Designing a minibinder for a Micromonospora antibiotic biosynthesis monooxygenase

This site on the Micromonospora antibiotic biosynthesis monooxygenase poses two chemical problems: its strand edges offer backbone groups that need hydrogen-bond partners, and its hydrophobic side chains lie among charged ones. The starting minibinder runs a strand between two target strands and lays two helices over the sheet. All structures and outcomes here are computed, and none has been tested by experiment.

Target: MADAAIEAGQRYEDQVLALLPRHGGRVERRLRTDDAGTEVHVIRFDDRAGYEGFLVDPQRVALRAELGDAAPHTQVLEVHEV

Starting binder: SLKEALRKAFDRAIEILEEKKEKYGNPNLEQLIKELEEYKEELLERIEKGEDEDEDDVWPIVIIIINLNSQ

Backbone model:
Amino acid sequence: MADAAIEAGQRYEDQVLALLPRHGGRVERRLRTDDAGTEVHVIRFDDRAGYEGFLVDPQRVALRAELGDAAPHTQVLEVHEV
Amino acid sequence: SLKEALRKAFDRAIEILEEKKEKYGNPNLEQLIKELEEYKEELLERIEKGEDEDEDDVWPIVIIIINLNSQ
């Protein structure tokens, strides 16, 4: 049961991260626990327009909607120069 | 500065993972925390060296995402 949700979450993350190049983004580092229950992604974008385009990408939105209740609980930490 | 902002973000991410490790007692989170700490130090060192070199484009947007898929 939990294993199926983990697999669906991993597939979702693989597909979403694959969208990064068209938005000028890339994965700098991807970390995962051995039980696959937690992932950390460090992502870099060339500019803010790319990041914002990624957030509203219809394909990304559709992929998360397909997961419904299985969607991962996500915490996002944005790094901004002040 | 960018380096200071990155340090704060990584430290916050590590804090979140430490809290989850304590709640779950999951030794796999300890490994993840160690890897993230190592990456943090490596990244900050590269940024310091870039400050000594003339770099055109450094780090416009960095996002750290923590996905908690299962309990």

Changes and numbered positions refer to the binder. Other named residues are the target's unless marked otherwise.

Trial 1. The changes are p.Gln31Lys in helix 2, p.Trp59Leu in the loop before the strand, and p.Asn67Leu in the strand. The glutamine grazes Asp34, the tryptophan rests on Arg44, and the asparagine contacts Glu13, Glu39, Pro72 and Thr74. The set is predicted to be neutral and is dropped. A salt bridge to Asp34 and broader packing at position 67 may offset the lost Arg44 contact.

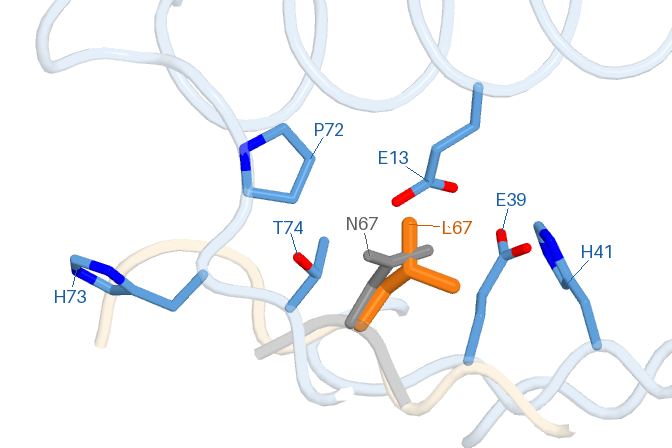
Binder p.Asn67Leu (old side chain gray, new orange) near target Glu13, Glu39 and Thr74 (blue). In every panel, a dashed line is a polar contact in that particular model; the description keeps to bonds found in a majority of the models.

Trial 2. Here p.Ile47Leu, off the interface, joins p.Asn67Gly and p.Leu68Gly, which remove side chains touching Pro72 and Thr38, respectively. Predicted binding is about the same, so the starting design stays. The strand's backbone pairing slips by one residue, perhaps compensating for the lost packing.

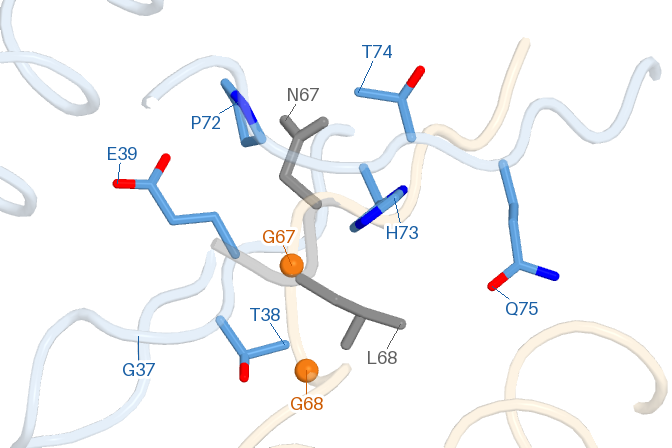
Binder p.Asn67Gly and p.Leu68Gly near target Gly37, Thr38 and His73.

Trial 3. In helix 1, p.Leu6Met replaces a leucine lying against Val79. The predicted effect is neutral, and leucine stays. Methionine keeps the contact, suggesting that either hydrophobic chain serves.

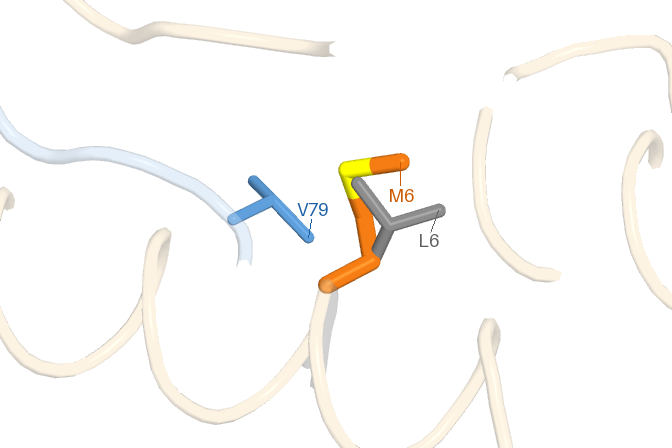
Binder p.Leu6Met beside target Val79.

Trial 4. The single change p.Trp59Thr shrinks the loop residue resting on Arg44. It is predicted to be beneficial and is carried forward. Threonine still meets Arg44, but the pose shifts: binder Pro60 takes over backbone pairing with Phe45, and binder Ile66 sits in a pocket of Glu13, Glu39, His41, Pro72 and Thr74. A compact, polar residue may help the strand settle into this register.

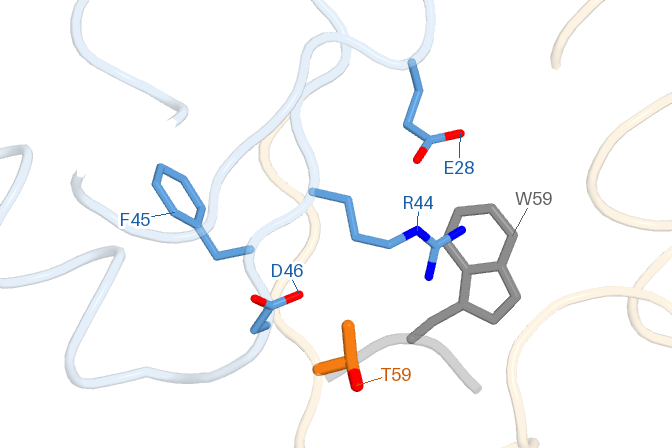
Binder p.Trp59Thr near target Arg44 and Phe45.

Trial 5. This trial combines p.Glu4Arg, off the interface, p.Leu29Tyr, where helix 2 touches Thr38, and p.Ile64Ala, where the strand covers Thr74 and Val76. The prediction is neutral, and none is kept. Tyrosine adds a hydrogen bond to Thr38, while alanine retains only the backbone bond to His41, so gain and loss may cancel.

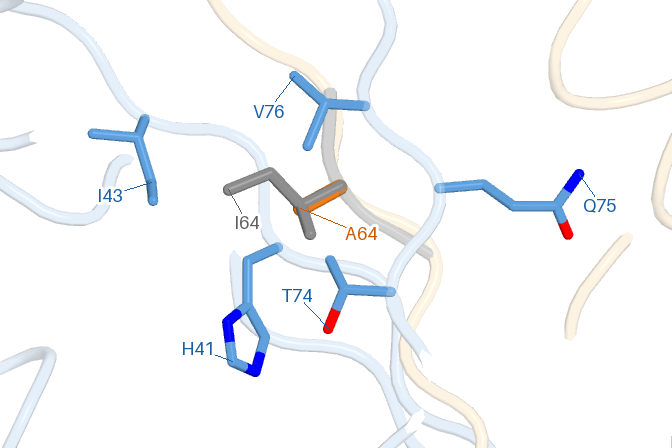
Binder p.Ile64Ala near target His41, Thr74 and Val76.

Trial 6. Helix 2 receives p.Leu29Glu at Thr38 and p.Tyr39Arg at Arg29 and Val42. The strand receives p.Ile61Trp at Arg44 and Val79, and p.Ile65Val where it pairs with Gln75. The result is a far poorer predicted binder. Although tryptophan gains contacts, the new arginine lies near Arg29 and binder Arg46 approaches Arg44, making charge repulsion a plausible cause.

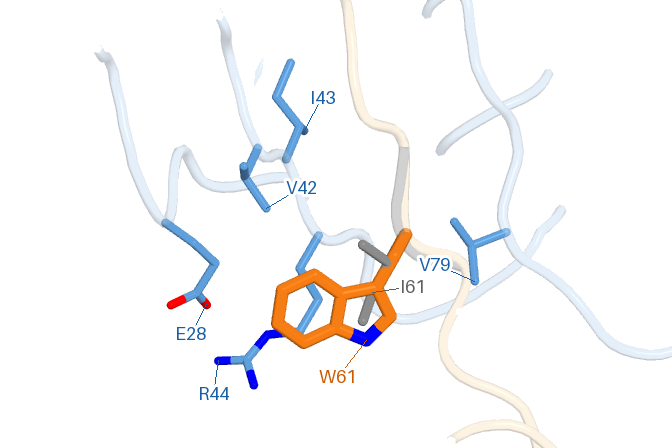
Binder p.Ile61Trp near target Glu28, Arg44 and Val79.

Trial 7. The reversion p.Thr59Trp, at Arg44, accompanies p.Ile65Val, opposite Gln75, and p.Ile66Phe, in the pocket. Together they are predicted to be deleterious. All three new residues make only glancing contact, and backbone bonds to Glu39, Phe45 and Gln75 disappear. The two bulky rings may unseat the strand.

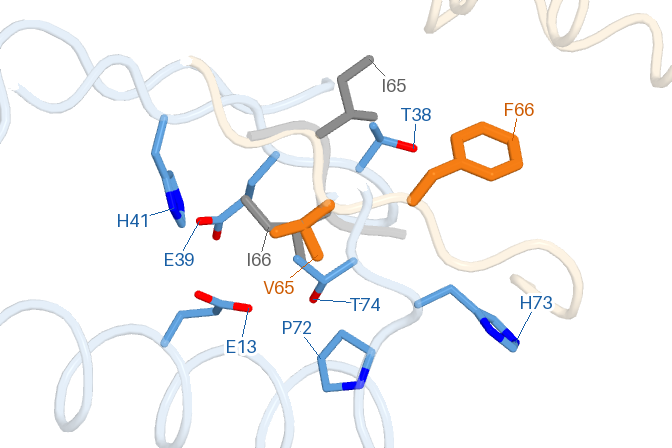
Binder p.Ile66Phe and p.Ile65Val near target Glu39, His41 and Thr74.

Trial 8. The changes p.Ala5Glu and p.Leu6Val alter residues beside Val79, while p.Leu32Glu replaces a helix 2 leucine nestled among Leu31, Thr33, Thr38 and Val40. Predicted binding is far poorer. No reliable bound arrangement emerges, so contacts cannot explain the loss, though burying a carboxylate in that largely nonpolar patch is probably costly.

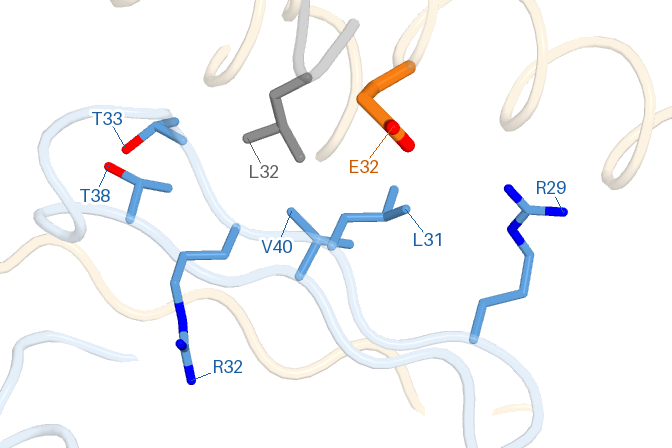
Binder p.Leu32Glu with target Leu31, Thr33, Thr38 and Val40.

Trial 9. On its own, p.Asn67Val replaces an asparagine that bonds to the His73 backbone through both its side chain and its main chain. This is a poorer predicted binder. Valine moves into the pocket, and the strand returns to its starting register. A branched hydrophobic residue here may compete with binder Ile66.

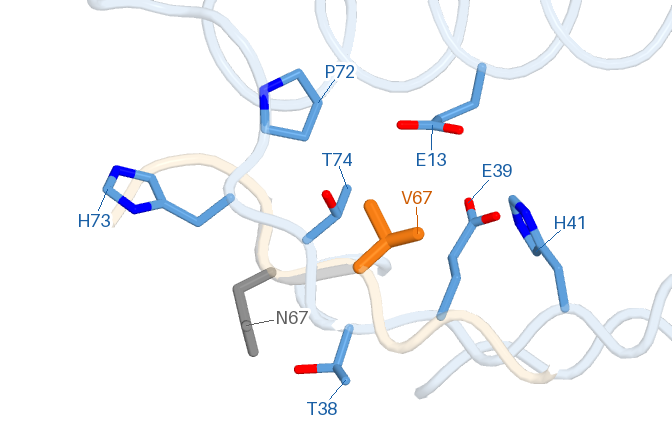
Binder p.Asn67Val near target Glu39, Pro72 and His73.

Trial 10. Helix 1 takes p.Ala5Val, which alters a marginal contact with Val79, and p.Arg12Phe at Leu77. With them come p.Glu53Asn, off the interface, and p.Ile66Met in the pocket. The combination is predicted to be strongly deleterious. Helix 1 gains packing, but methionine loses Pro72 and binder Leu68 stops packing against Glu39. Poorer pocket fit may contribute, though the contacts hardly explain so large a loss.

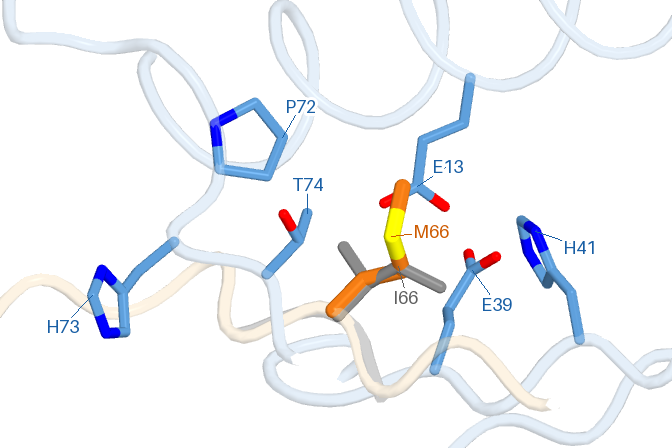
Binder p.Ile66Met near target Glu13, His41 and Pro72.

Trial 11. Here p.Ile16Ala trims a helix 1 contact with Leu77, p.Asp57Glu alters a residue with no steady partner, and p.Ile66Val shortens the pocket residue. The outcome is neutral in prediction, leaving the best design so far unchanged. Valine keeps every pocket contact, probably because it branches like isoleucine, and binder Ala13 picks up Leu77.

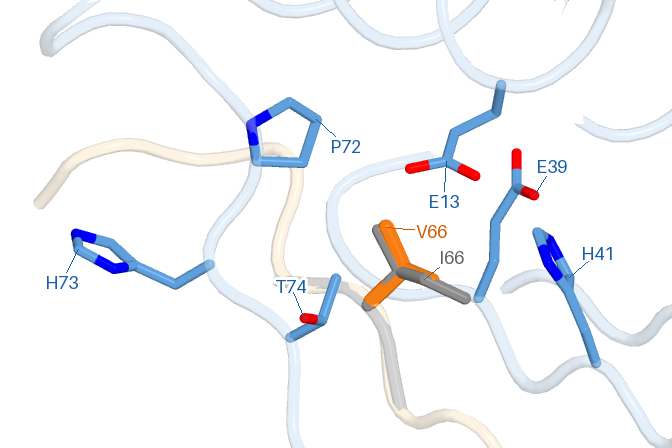
Binder p.Ile66Val near target Glu39, His41 and Pro72.

Trial 12. In helix 2, p.Tyr39Phe alters the ring on Arg29 and Val42, and p.Leu43Tyr replaces a leucine just brushing Arg44. The strand takes p.Ile64Ala at Thr74 and Val76. This better predicted binder becomes the best design so far. Both rings reach Glu28, which also forms a salt bridge with binder Arg46. Since alanine loses packing and appeared in neutral trial 5, the helix changes seem the likelier cause, though neither is isolated.

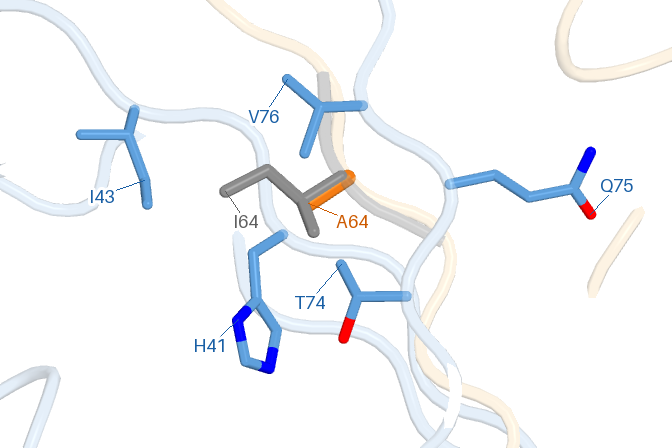
Binder p.Ile64Ala near target His41, Ile43 and Val76.

Trial 13. The changes are p.Leu32Trp on the Leu31 and Val40 patch, p.Val58Asn off the interface, and p.Ile66Tyr in the pocket. A far poorer predicted binder results. Tryptophan touches only Arg32 and Thr33, neighboring helix contacts vanish, and tyrosine loses packing with Glu39. Either ring may be too large for its place.

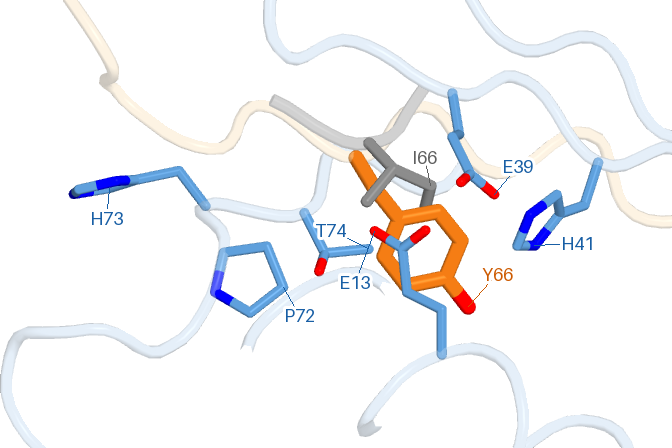
Binder p.Ile66Tyr near target Glu13, Glu39 and His41.

Trial 14. Three helical contacts change: p.Leu6Phe at Val79, p.Ile16Gly at Leu77, and p.Leu36Pro at Leu31 and Val40. The predicted effect is strongly deleterious, and the binder cannot be placed with confidence. Glycine and proline both tend to destabilize helices, so a damaged fold is a reasonable guess.

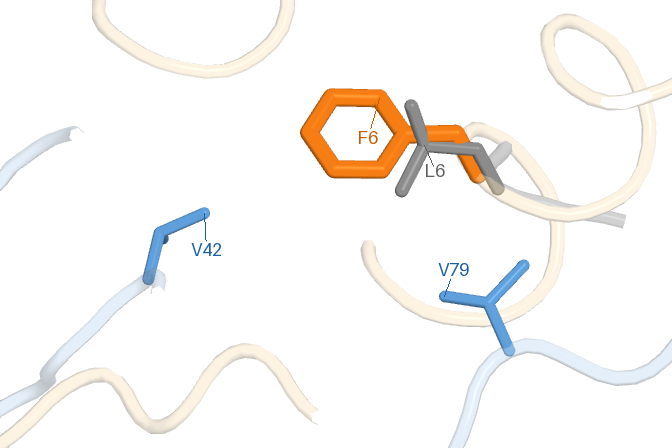
Binder p.Leu6Phe, overlaid on the earlier pose, with target Val42 and Val79.

Trial 15. This trial joins p.Ile47Leu, at the fringe of Arg44, p.Val62Lys at Tyr51, p.Ile66Phe in the pocket, and p.Leu68Gly, which removes packing around Gly9, Gln10 and Pro72. The variant is a much poorer predicted binder. Lysine trades Tyr51 for Val76, phenylalanine loses packing with Glu39 and Pro72, and glycine keeps only a backbone bond. Backbone pairing apparently cannot replace side-chain fit.

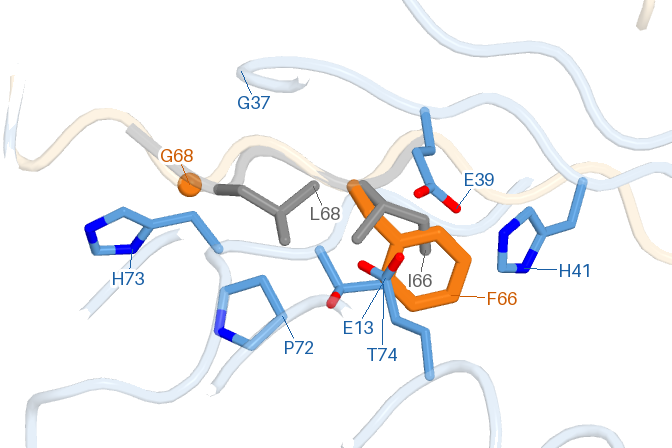
Binder p.Ile66Phe and p.Leu68Gly near target Gly37, Glu39 and Pro72.

Trial 16. The changes are p.Leu29Tyr at Thr38, p.Val58Lys off the interface, p.Pro60Val at Phe45, Asp47, Arg48 and Tyr51, and p.Val62Ile at Tyr51. They are predicted to be beneficial and are all kept. Isoleucine adds Phe45, Val76 and Glu78, valine preserves the Phe45 backbone bond, tyrosine hydrogen-bonds to Thr38, and lysine only skims the target. Fuller packing and valine's preference for strands may both help, but the contributions cannot be separated.

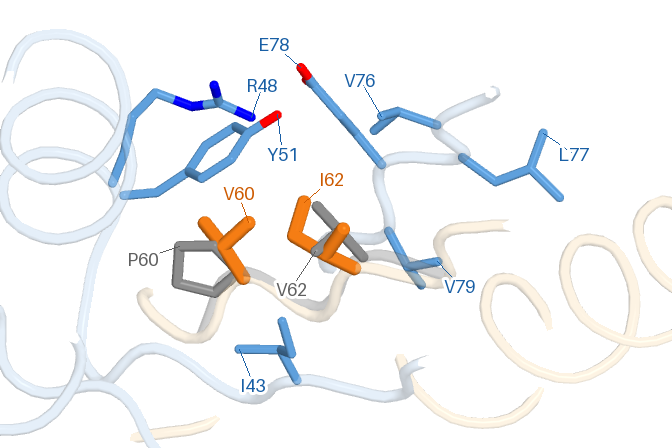
Binder p.Val62Ile and p.Pro60Val near target Arg48, Tyr51 and Val76.

Trial 17. Here p.Ala5Arg, near Val79, and p.Arg12Val, at Leu77, accompany p.Tyr29Gln and p.Asn67Tyr, both replacing hydrogen-bond partners of Thr38. The set is predicted to be deleterious. Glutamine keeps its bond but loses packing, while the new tyrosine bonds to Gln75 instead. A looser hold on Thr38 may matter, although the contacts give no clear explanation.

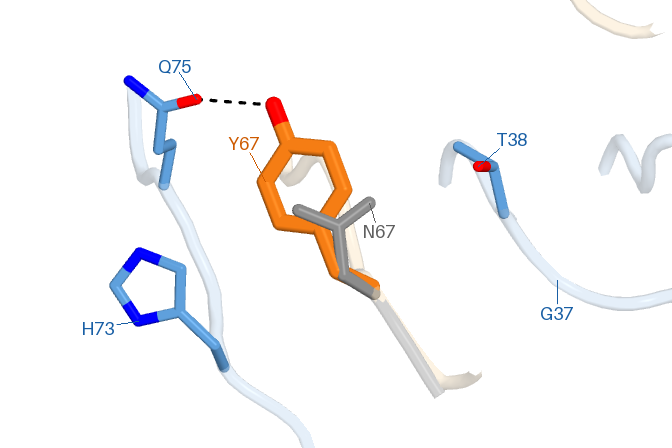
Binder p.Asn67Tyr near target Thr38, His73 and Gln75.

The best design overall comes from trial 16 and also carries the changes of trials 4 and 12. It is a far better predicted binder than the start, with a confidently modelled interface.

Final binder: SLKEALRKAFDRAIEILEEKKEKYGNPNYEQLIKELEEFKEEYLERIEKGEDEDEDDKTVIIIAIINLNSQ

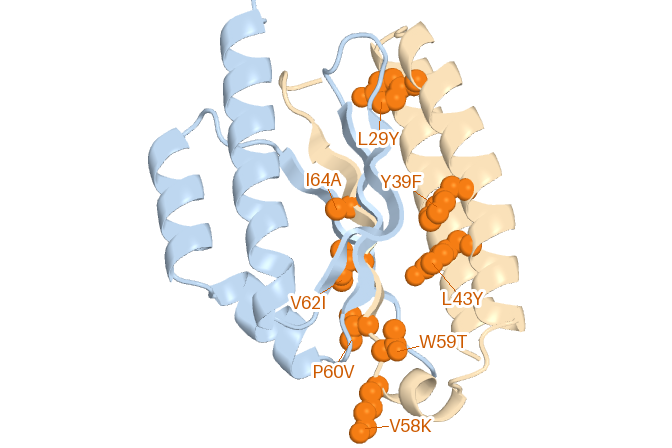
The final complex, with the target pale blue, the binder pale orange and side chains that differ from the start as orange spheres.

The predictions favor a binder whose positions 60 to 68 pair by backbone with the target on both sides, from Gly37 to Phe45 and from His73 to Val79. Branched hydrophobic side chains suit positions 60 to 62, isoleucine or valine fits the pocket at 66, and leucine packs broadly at 68, while alanine suffices at 64. Single changes favor threonine over tryptophan at 59 and asparagine over valine at 67.

On the helices, the favored design has leucines at 6, 32 and 36 covering Val79, Leu31 and Val40, tyrosine at 29 meeting Thr38, and aromatic rings at 39 and 43 joining binder Arg46 around Glu28. On the evidence of combined changes only, the predictions argue against aromatics or methionine at 66, charge or bulk at 32, positive charge at 39 or 62, and glycine or proline within the contacting helices.